# Recognizing a helix and strand surface on a DUF721 protein

The site on this DUF721 domain-containing protein from Burkholderiales poses a problem of mixed chemistry. A binder must cover nonpolar side chains on helices and neighbouring strands while accommodating the charged and backbone groups among them.

Target sequence: MIPLEQAVRASTVLSAITQRVAQSQQLLQLTLPLLPPTLRDQVAAGPLDDGVWCVLVNNPAASSKLRQLAPTLLQALQSSGQPVASLRIKVRQHAAG

Starting minibinder, 86 residues: SAAKAAFAREVRRDLRRVLRALKRRYGDDPDKMDEVRYLLRKMLAREARAGFLSADGVTISEAEIVRIFEEEWERVVDGDDDDDDD

Here is the predicted structure of the unmutated complex.
């Protein structure tokens, strides 16, 4: 048992955030086999809110590739029973020095 | 905004509870405390960057949560916080 996870689980707000992260990571894991290997390192899971799953990408080229795959990803997620109606793709900003 | 300030206060309160629990469990082990600090800070920063630290239309940014974490760590772990009755 990891003590950090145990302490977070005892909190109300932090526990709810952790559950949202876990749900979103499951969505990402279900889609990873459908992504080209080079894209897999360029995407990260964002929140699922009101049926809209936010996926973060490192750059506009990754965003364009992911957008082309979105119908396939949605079909796979929906076939798995996931409550996702659409994808929102956001380009995340890497830390600047 | 008043809603963002209220949300941030709730996050601070929960974080203090977590930090007190960790200090009670590992406070005598500086290497474990360093590990926990790194892992918890990294987790909070990552989740804020991804947009997960949000409720009711307000969001805590990565910069905000890192500042909050370091302030609460200094207060609870490094400071003379004597709150025994949680």

Structures and outcomes alike are computed, and nothing here has been measured in a laboratory. Each trial makes substitutions in the incumbent, the best binder so far, and is compared with it.

At the outset, the binder's first helix runs along target residues Pro3 to Leu14, with binder Asp14 hydrogen-bonding to the backbone of target Thr12, Val13 and Leu14. In the loop after the second helix, binder Phe52 lies between target Arg20, Val21 and Ser24 and the strand from Ala45 to Pro47.

## The first helix and the loop region

Trial 1 puts isoleucine in place of Val18 and methionine in place of Arg25, and the predicted grip loosens. In the incumbent, Val18 rests on target Ala7 and Val8, and Arg25 on target Pro3. The variant cannot be placed reliably, so crowding by the larger isoleucine is only a possibility.

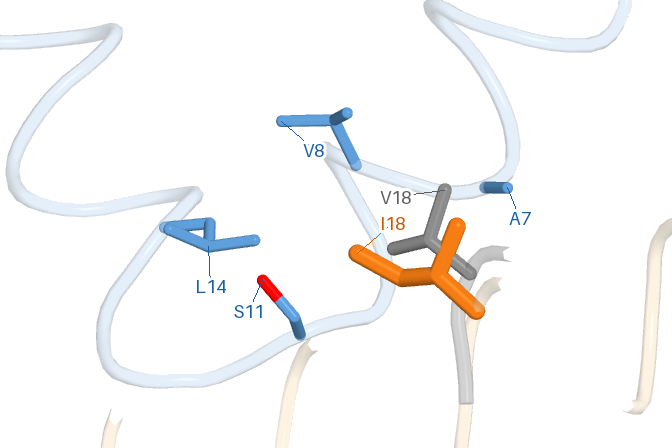
Isoleucine in place of Val18 near target Ala7 and Val8, with the old side chain gray, the new one orange and target residues blue. Each close-up shows one of several predicted models, with close polar atoms joined by dashes; the text counts only contacts that most of the models share.

Trial 2 has tryptophan in place of Ala50, tyrosine in place of Gly51 and isoleucine in place of Leu53. This form is predicted to grip less tightly. Ala50 and Gly51 only graze the target strand, while Leu53 covers target Ile17. No dependable pose emerges, perhaps because two large rings lack room.

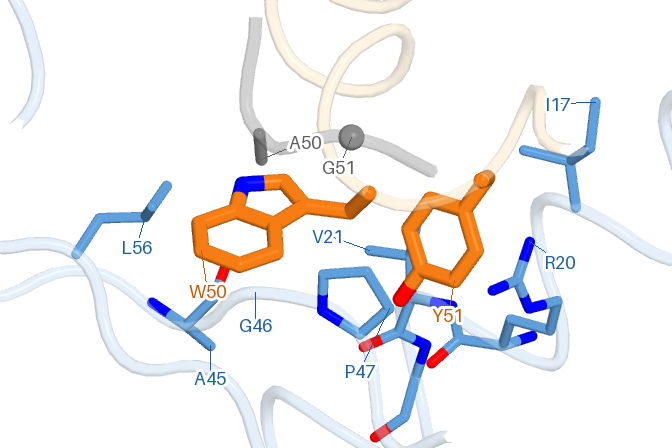
Tryptophan in place of Ala50 and tyrosine in place of Gly51, overlaid on the incumbent's pose near target Ala45, Pro47 and Leu56.

With valine in place of Arg25, leucine in place of Glu47 and methionine in place of Ala50, trial 3 is expected to hold the target more tightly, and becomes the incumbent. Met50 reaches target Leu56, which alanine hardly touched. Leu47 makes lighter contact with target Val21 than glutamate did, but removes a charge from nonpolar surroundings. Val25 stays on target Pro3, and binder Glu10 gains target Val13. Any of these changes could contribute.

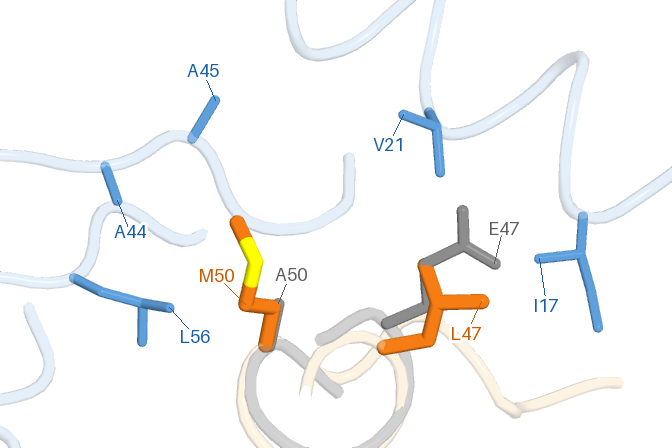
Methionine in place of Ala50 and leucine in place of Glu47, with target Ile17, Val21 and Leu56.

Trial 4 brings valine in place of Glu10, alanine in place of Val18 and glutamine in place of Phe52, and computed binding falls sharply. The original residues meet target Val13, Leu4 and the helix and strand cleft, respectively. The variant's position is uncertain, but losing nonpolar bulk at 18 and 52 is a plausible cost.

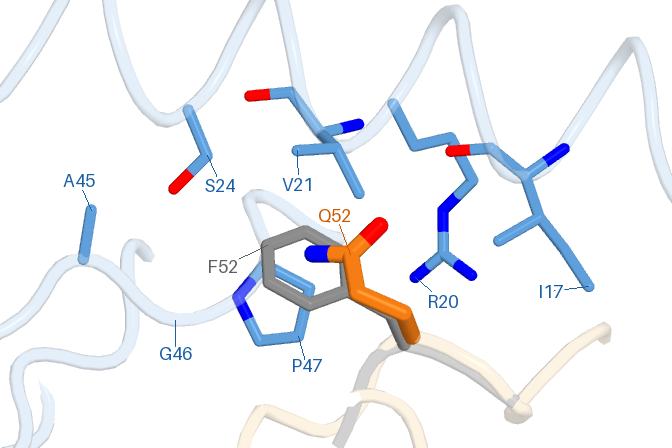
Glutamine in place of Phe52, overlaid on the incumbent's pose among target Arg20, Val21 and Pro47.

## The second helix and its partners

In trial 5, with glutamine in place of Val36 and methionine in place of Leu53, predicted affinity is higher, and both substitutions stay. Gln36 brushes target Leu4, where valine made no lasting contact. Met53 keeps leucine's partner, target Ile17, and binder Leu47 now settles against it too. Flexible methionine may let the two fit better.

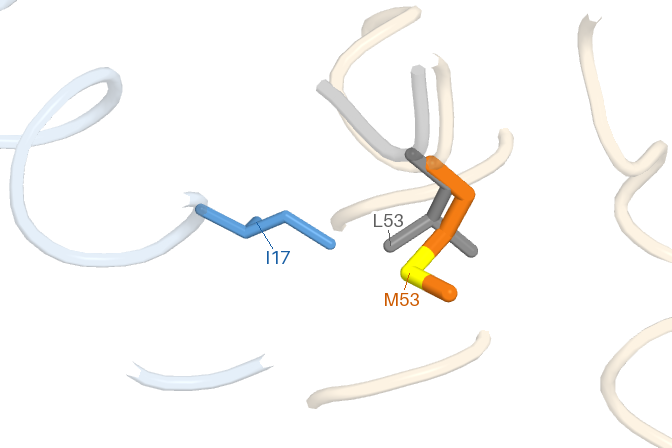
Methionine in place of Leu53 beside target Ile17.

Trial 6 uses alanine in place of Leu47 and leucine in place of Met50. The prediction puts it above the incumbent, which it replaces. The contacts do not explain why: Ala47 largely withdraws from target Ile17, and Leu50 trades firm contact with target Leu56 for light touches across the strands.

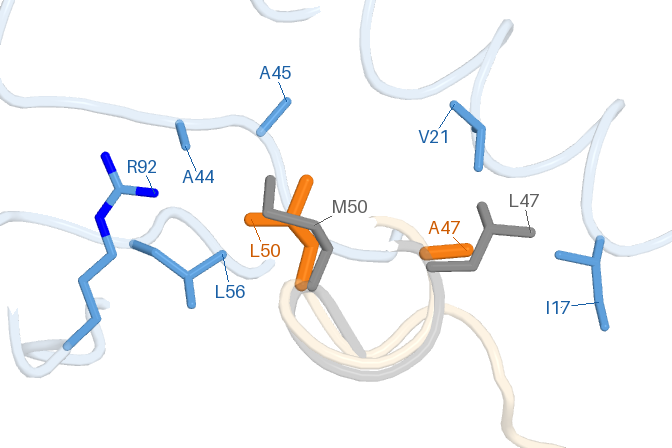
Leucine in place of Met50 and alanine in place of Leu47, with target Ile17, Ala45 and Leu56.

## Polar groups and the target backbone

Trial 7 sets asparagine in place of Asp14, histidine in place of Leu44 and tyrosine in place of Leu50. The modelled grip loosens greatly, and no reliable pose remains. Aspartate's charged oxygens suit the backbone NH groups exposed where a helix begins, as at target Thr12 to Leu14, and neutral asparagine should accept those bonds less well. However, the two leucines, lightly touching target Leu14 and the strands, are lost as well.

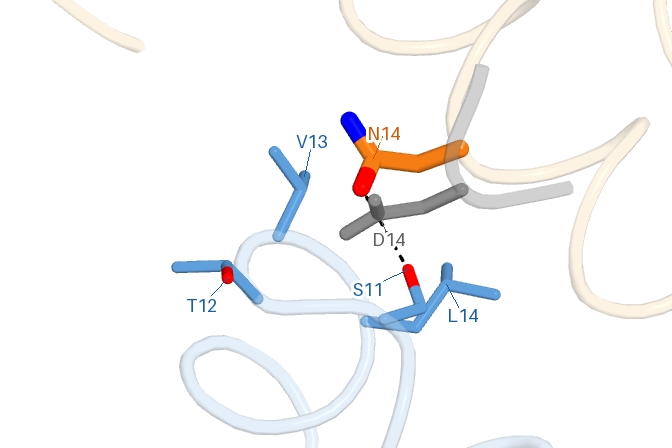
Asparagine in place of Asp14 beside target Ser11, Thr12, Val13 and Leu14.

Trial 8, with glutamate in place of Gln36 and tyrosine in place of Phe52, is predicted to grip far less tightly. Glu36 skims target Leu4 as glutamine did. Tyr52 keeps most of phenylalanine's contacts and adds hydrogen bonds to the backbone of target Ala45 and Gly46. Those bonds may not repay stripping water from the hydroxyl, though the new charge at 36 could also matter.

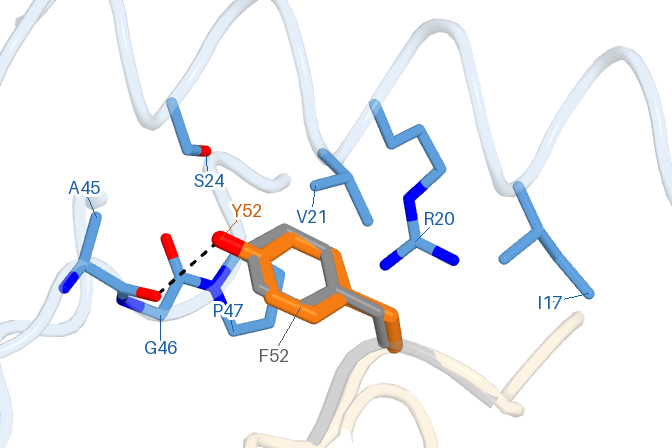
Tyrosine in place of Phe52 with target Arg20, Val21, Ala45 and Gly46.

## The margins of the interface

Given glutamate in place of Ala21 and lysine in place of Tyr26, trial 9 is expected to hold the target more weakly. Glu21 presses closer to target Ala7, and Lys26 takes over the contact with target Pro3, but binder Leu22 loses target Leu4. Charged side chains may be poor cover for this nonpolar stretch.

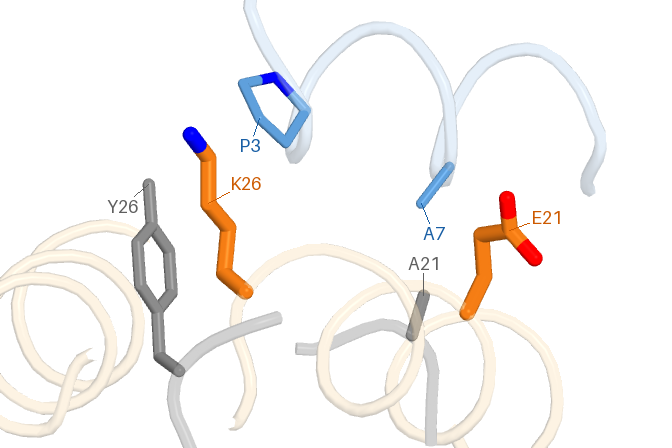
Lysine in place of Tyr26 and glutamate in place of Ala21, with target Pro3 and Ala7.

Trial 10 places tyrosine in place of Arg49 and valine in place of Leu50, and computed binding is greatly reduced. Tyr49 exchanges a faint contact with target Leu56 for target Arg92 and His94, while the shorter Val50 no longer reaches Arg92. Valine's low helix propensity may contribute, but the contacts hardly account for so large a drop.

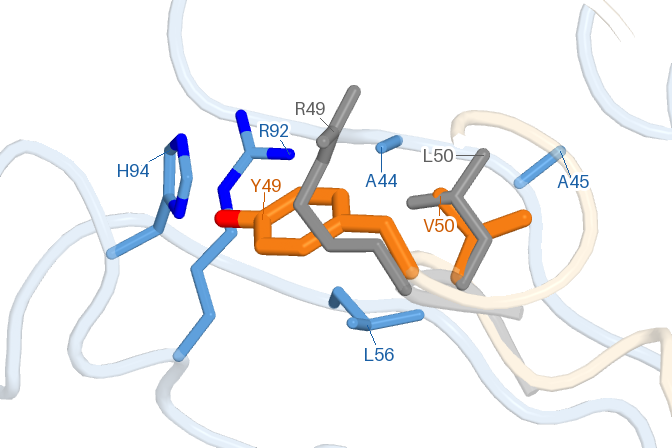
Valine in place of Leu50 and tyrosine in place of Arg49, with target Leu56, Arg92 and His94.

Trial 11 combines histidine in place of Val25, lysine in place of Tyr38, glutamine in place of Ser54 and isoleucine in place of Phe69. Predicted affinity rises, and all four are carried forward. His25 leaves target Pro3, and positions 38 and 69 make no steady contact before or after. Hydrogen bonds from Ser54 and the Phe52 backbone to target Arg20 give way to one from Gln54 to target Asp49. Binder Met43 and Leu44 now lie against target Leu4 and Leu14, suggesting a better seated second helix, though no single substitution can be credited.

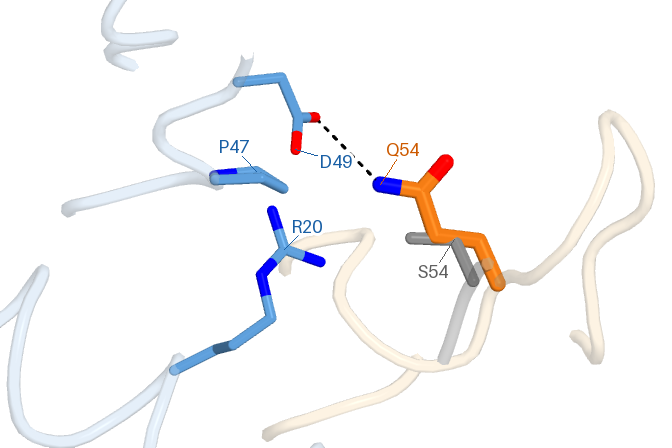
Glutamine in place of Ser54 with target Arg20, Pro47 and Asp49.

Trial 12 has phenylalanine in place of both Tyr26 and Leu40, glutamine in place of Leu39 and asparagine in place of Leu50. The prediction ranks it below the incumbent. Phe26 moves closer to target Pro3, and Gln39 still just touches target Leu4. Phe40 extends from Leu4 to target Leu14, perhaps displacing binder Leu44, which loses that contact. Asn50 keeps target Leu56, but offers a polar amide to a hydrocarbon.

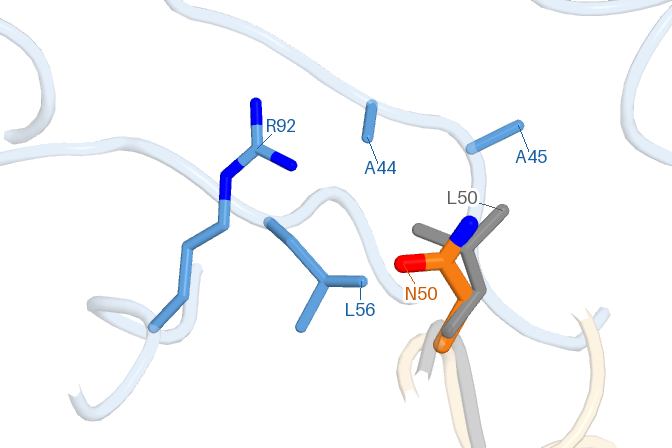
Asparagine in place of Leu50 with target Ala44, Ala45, Leu56 and Arg92.

## The cleft and the helix cap

Trial 13 introduces tryptophan in place of both Phe7 and His25, and leucine in place of both Gln36 and Phe52. The predicted grip loosens greatly, with no trustworthy pose. Of the four original residues only Phe52 makes extensive contact, so its loss is a natural suspect, although the tryptophans might also obstruct binding.

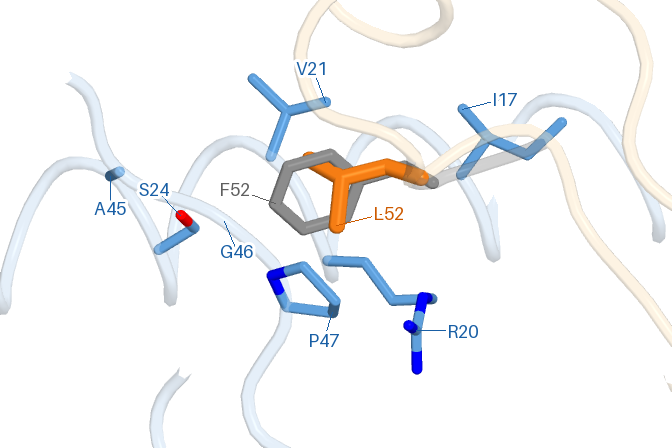
Leucine in place of Phe52, overlaid on the incumbent's pose among target Arg20, Val21 and Pro47.

With valine in place of Leu15 and glutamate in place of Phe52, the trial 14 form is predicted to grip less tightly. Position 15 remains marginal to target Leu14. Glu52 forms a salt bridge with target Arg20 and a hydrogen bond to Ser24, but abandons Ala45 and Gly46. Binder Asp14 and Leu50 also stop packing against target Val13 and Leu56. Polar pairing apparently does not replace the ring's coverage.

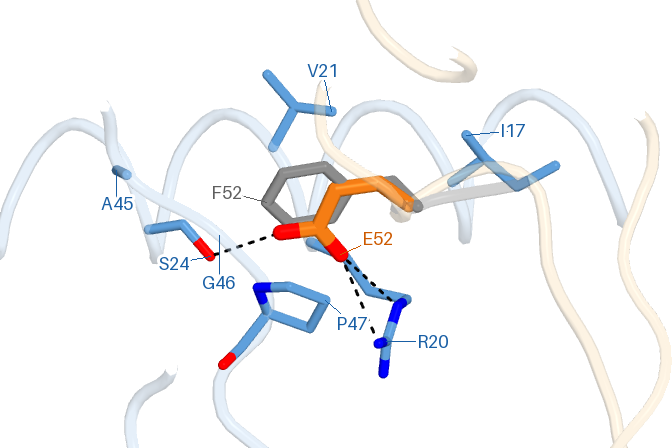
Glutamate in place of Phe52 with target Arg20, Val21, Ser24 and Pro47.

Trial 15, with arginine in place of Asp14 and aspartate in place of Gln54, is expected to hold the target much more weakly. Arg14 touches the same residues but loses the backbone hydrogen bonds, which its side chain cannot accept. Asp54 pairs with target Arg20, yet sits near the like charge of target Asp49. The Phe52 backbone regains its bond to Arg20, while binder Met43 loses target Leu4. Either substitution could be costly.

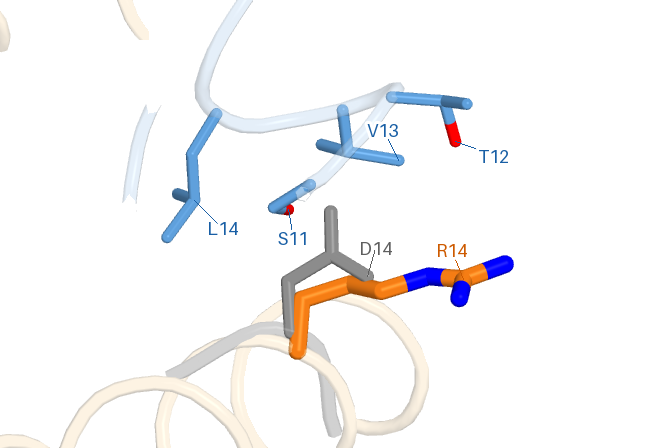
Arginine in place of Asp14 beside target Ser11, Thr12, Val13 and Leu14.

Trial 16 takes phenylalanine in place of Tyr26, lysine in place of Arg46 and leucine in place of Phe52, and computed binding falls steeply. Phe26 again closes on target Pro3, and Lys46 keeps a faint touch on target Gln25 while losing Val21. Leu52 gives up target Arg20 and Ala45, although binder Gln54 now meets Arg20. Leucine probably fills the cleft less well than a flat ring.

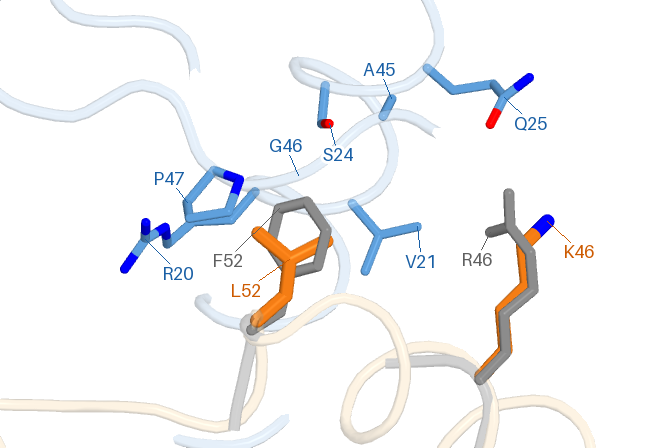
Leucine in place of Phe52 and lysine in place of Arg46, with target Arg20, Val21, Gln25 and Pro47.

## What the target asks of a binder

The best design is that of trial 11, which has a confidently modelled interface and is predicted to bind far better than the start.

Final sequence: SAAKAAFAREVRRDLRRVLRALKRHYGDDPDKMDEQRKLLRKMLARAARLGFMQADGVTISEAEIVRIIEEEWERVVDGDDDDDDD

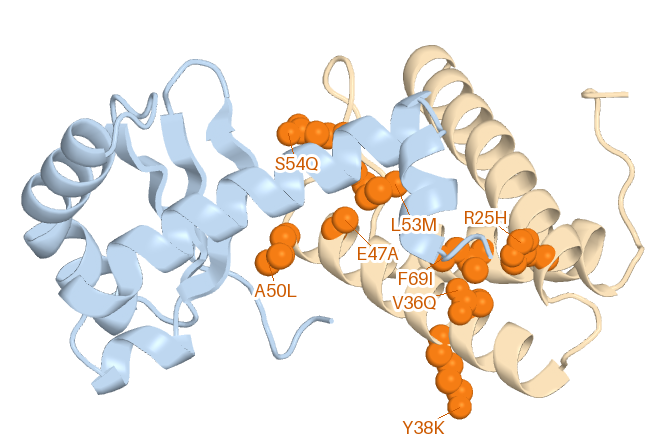
The final complex, with the target pale blue, the binder pale orange and side chains that differ from the start as orange spheres.

The predictions favor phenylalanine at binder position 52, filling the cleft between target Val21 and Pro47, and aspartate at 14, capping the target helix at Thr12 to Leu14. Every variant that replaces either fares worse, though each carries other substitutions too.

Around these, they favor moderate nonpolar side chains: Val18 on target Ala7 and Val8; Leu22, Leu40 and Met43 on target Leu4; Leu44 on target Leu14; Leu50 on target Leu56; and Met53 on target Ile17. Alanine suffices at 47, and neutral Gln54 supplies a hydrogen bond to target Asp49.

More tentatively, the predictions argue against aromatic, polar or beta-branched residues at 50, new charges near target Pro3 to Ala7, and an acid beside target Asp49. An added hydrogen bond or salt bridge is no assurance of tighter predicted binding, particularly where it brings a polar group into the cleft.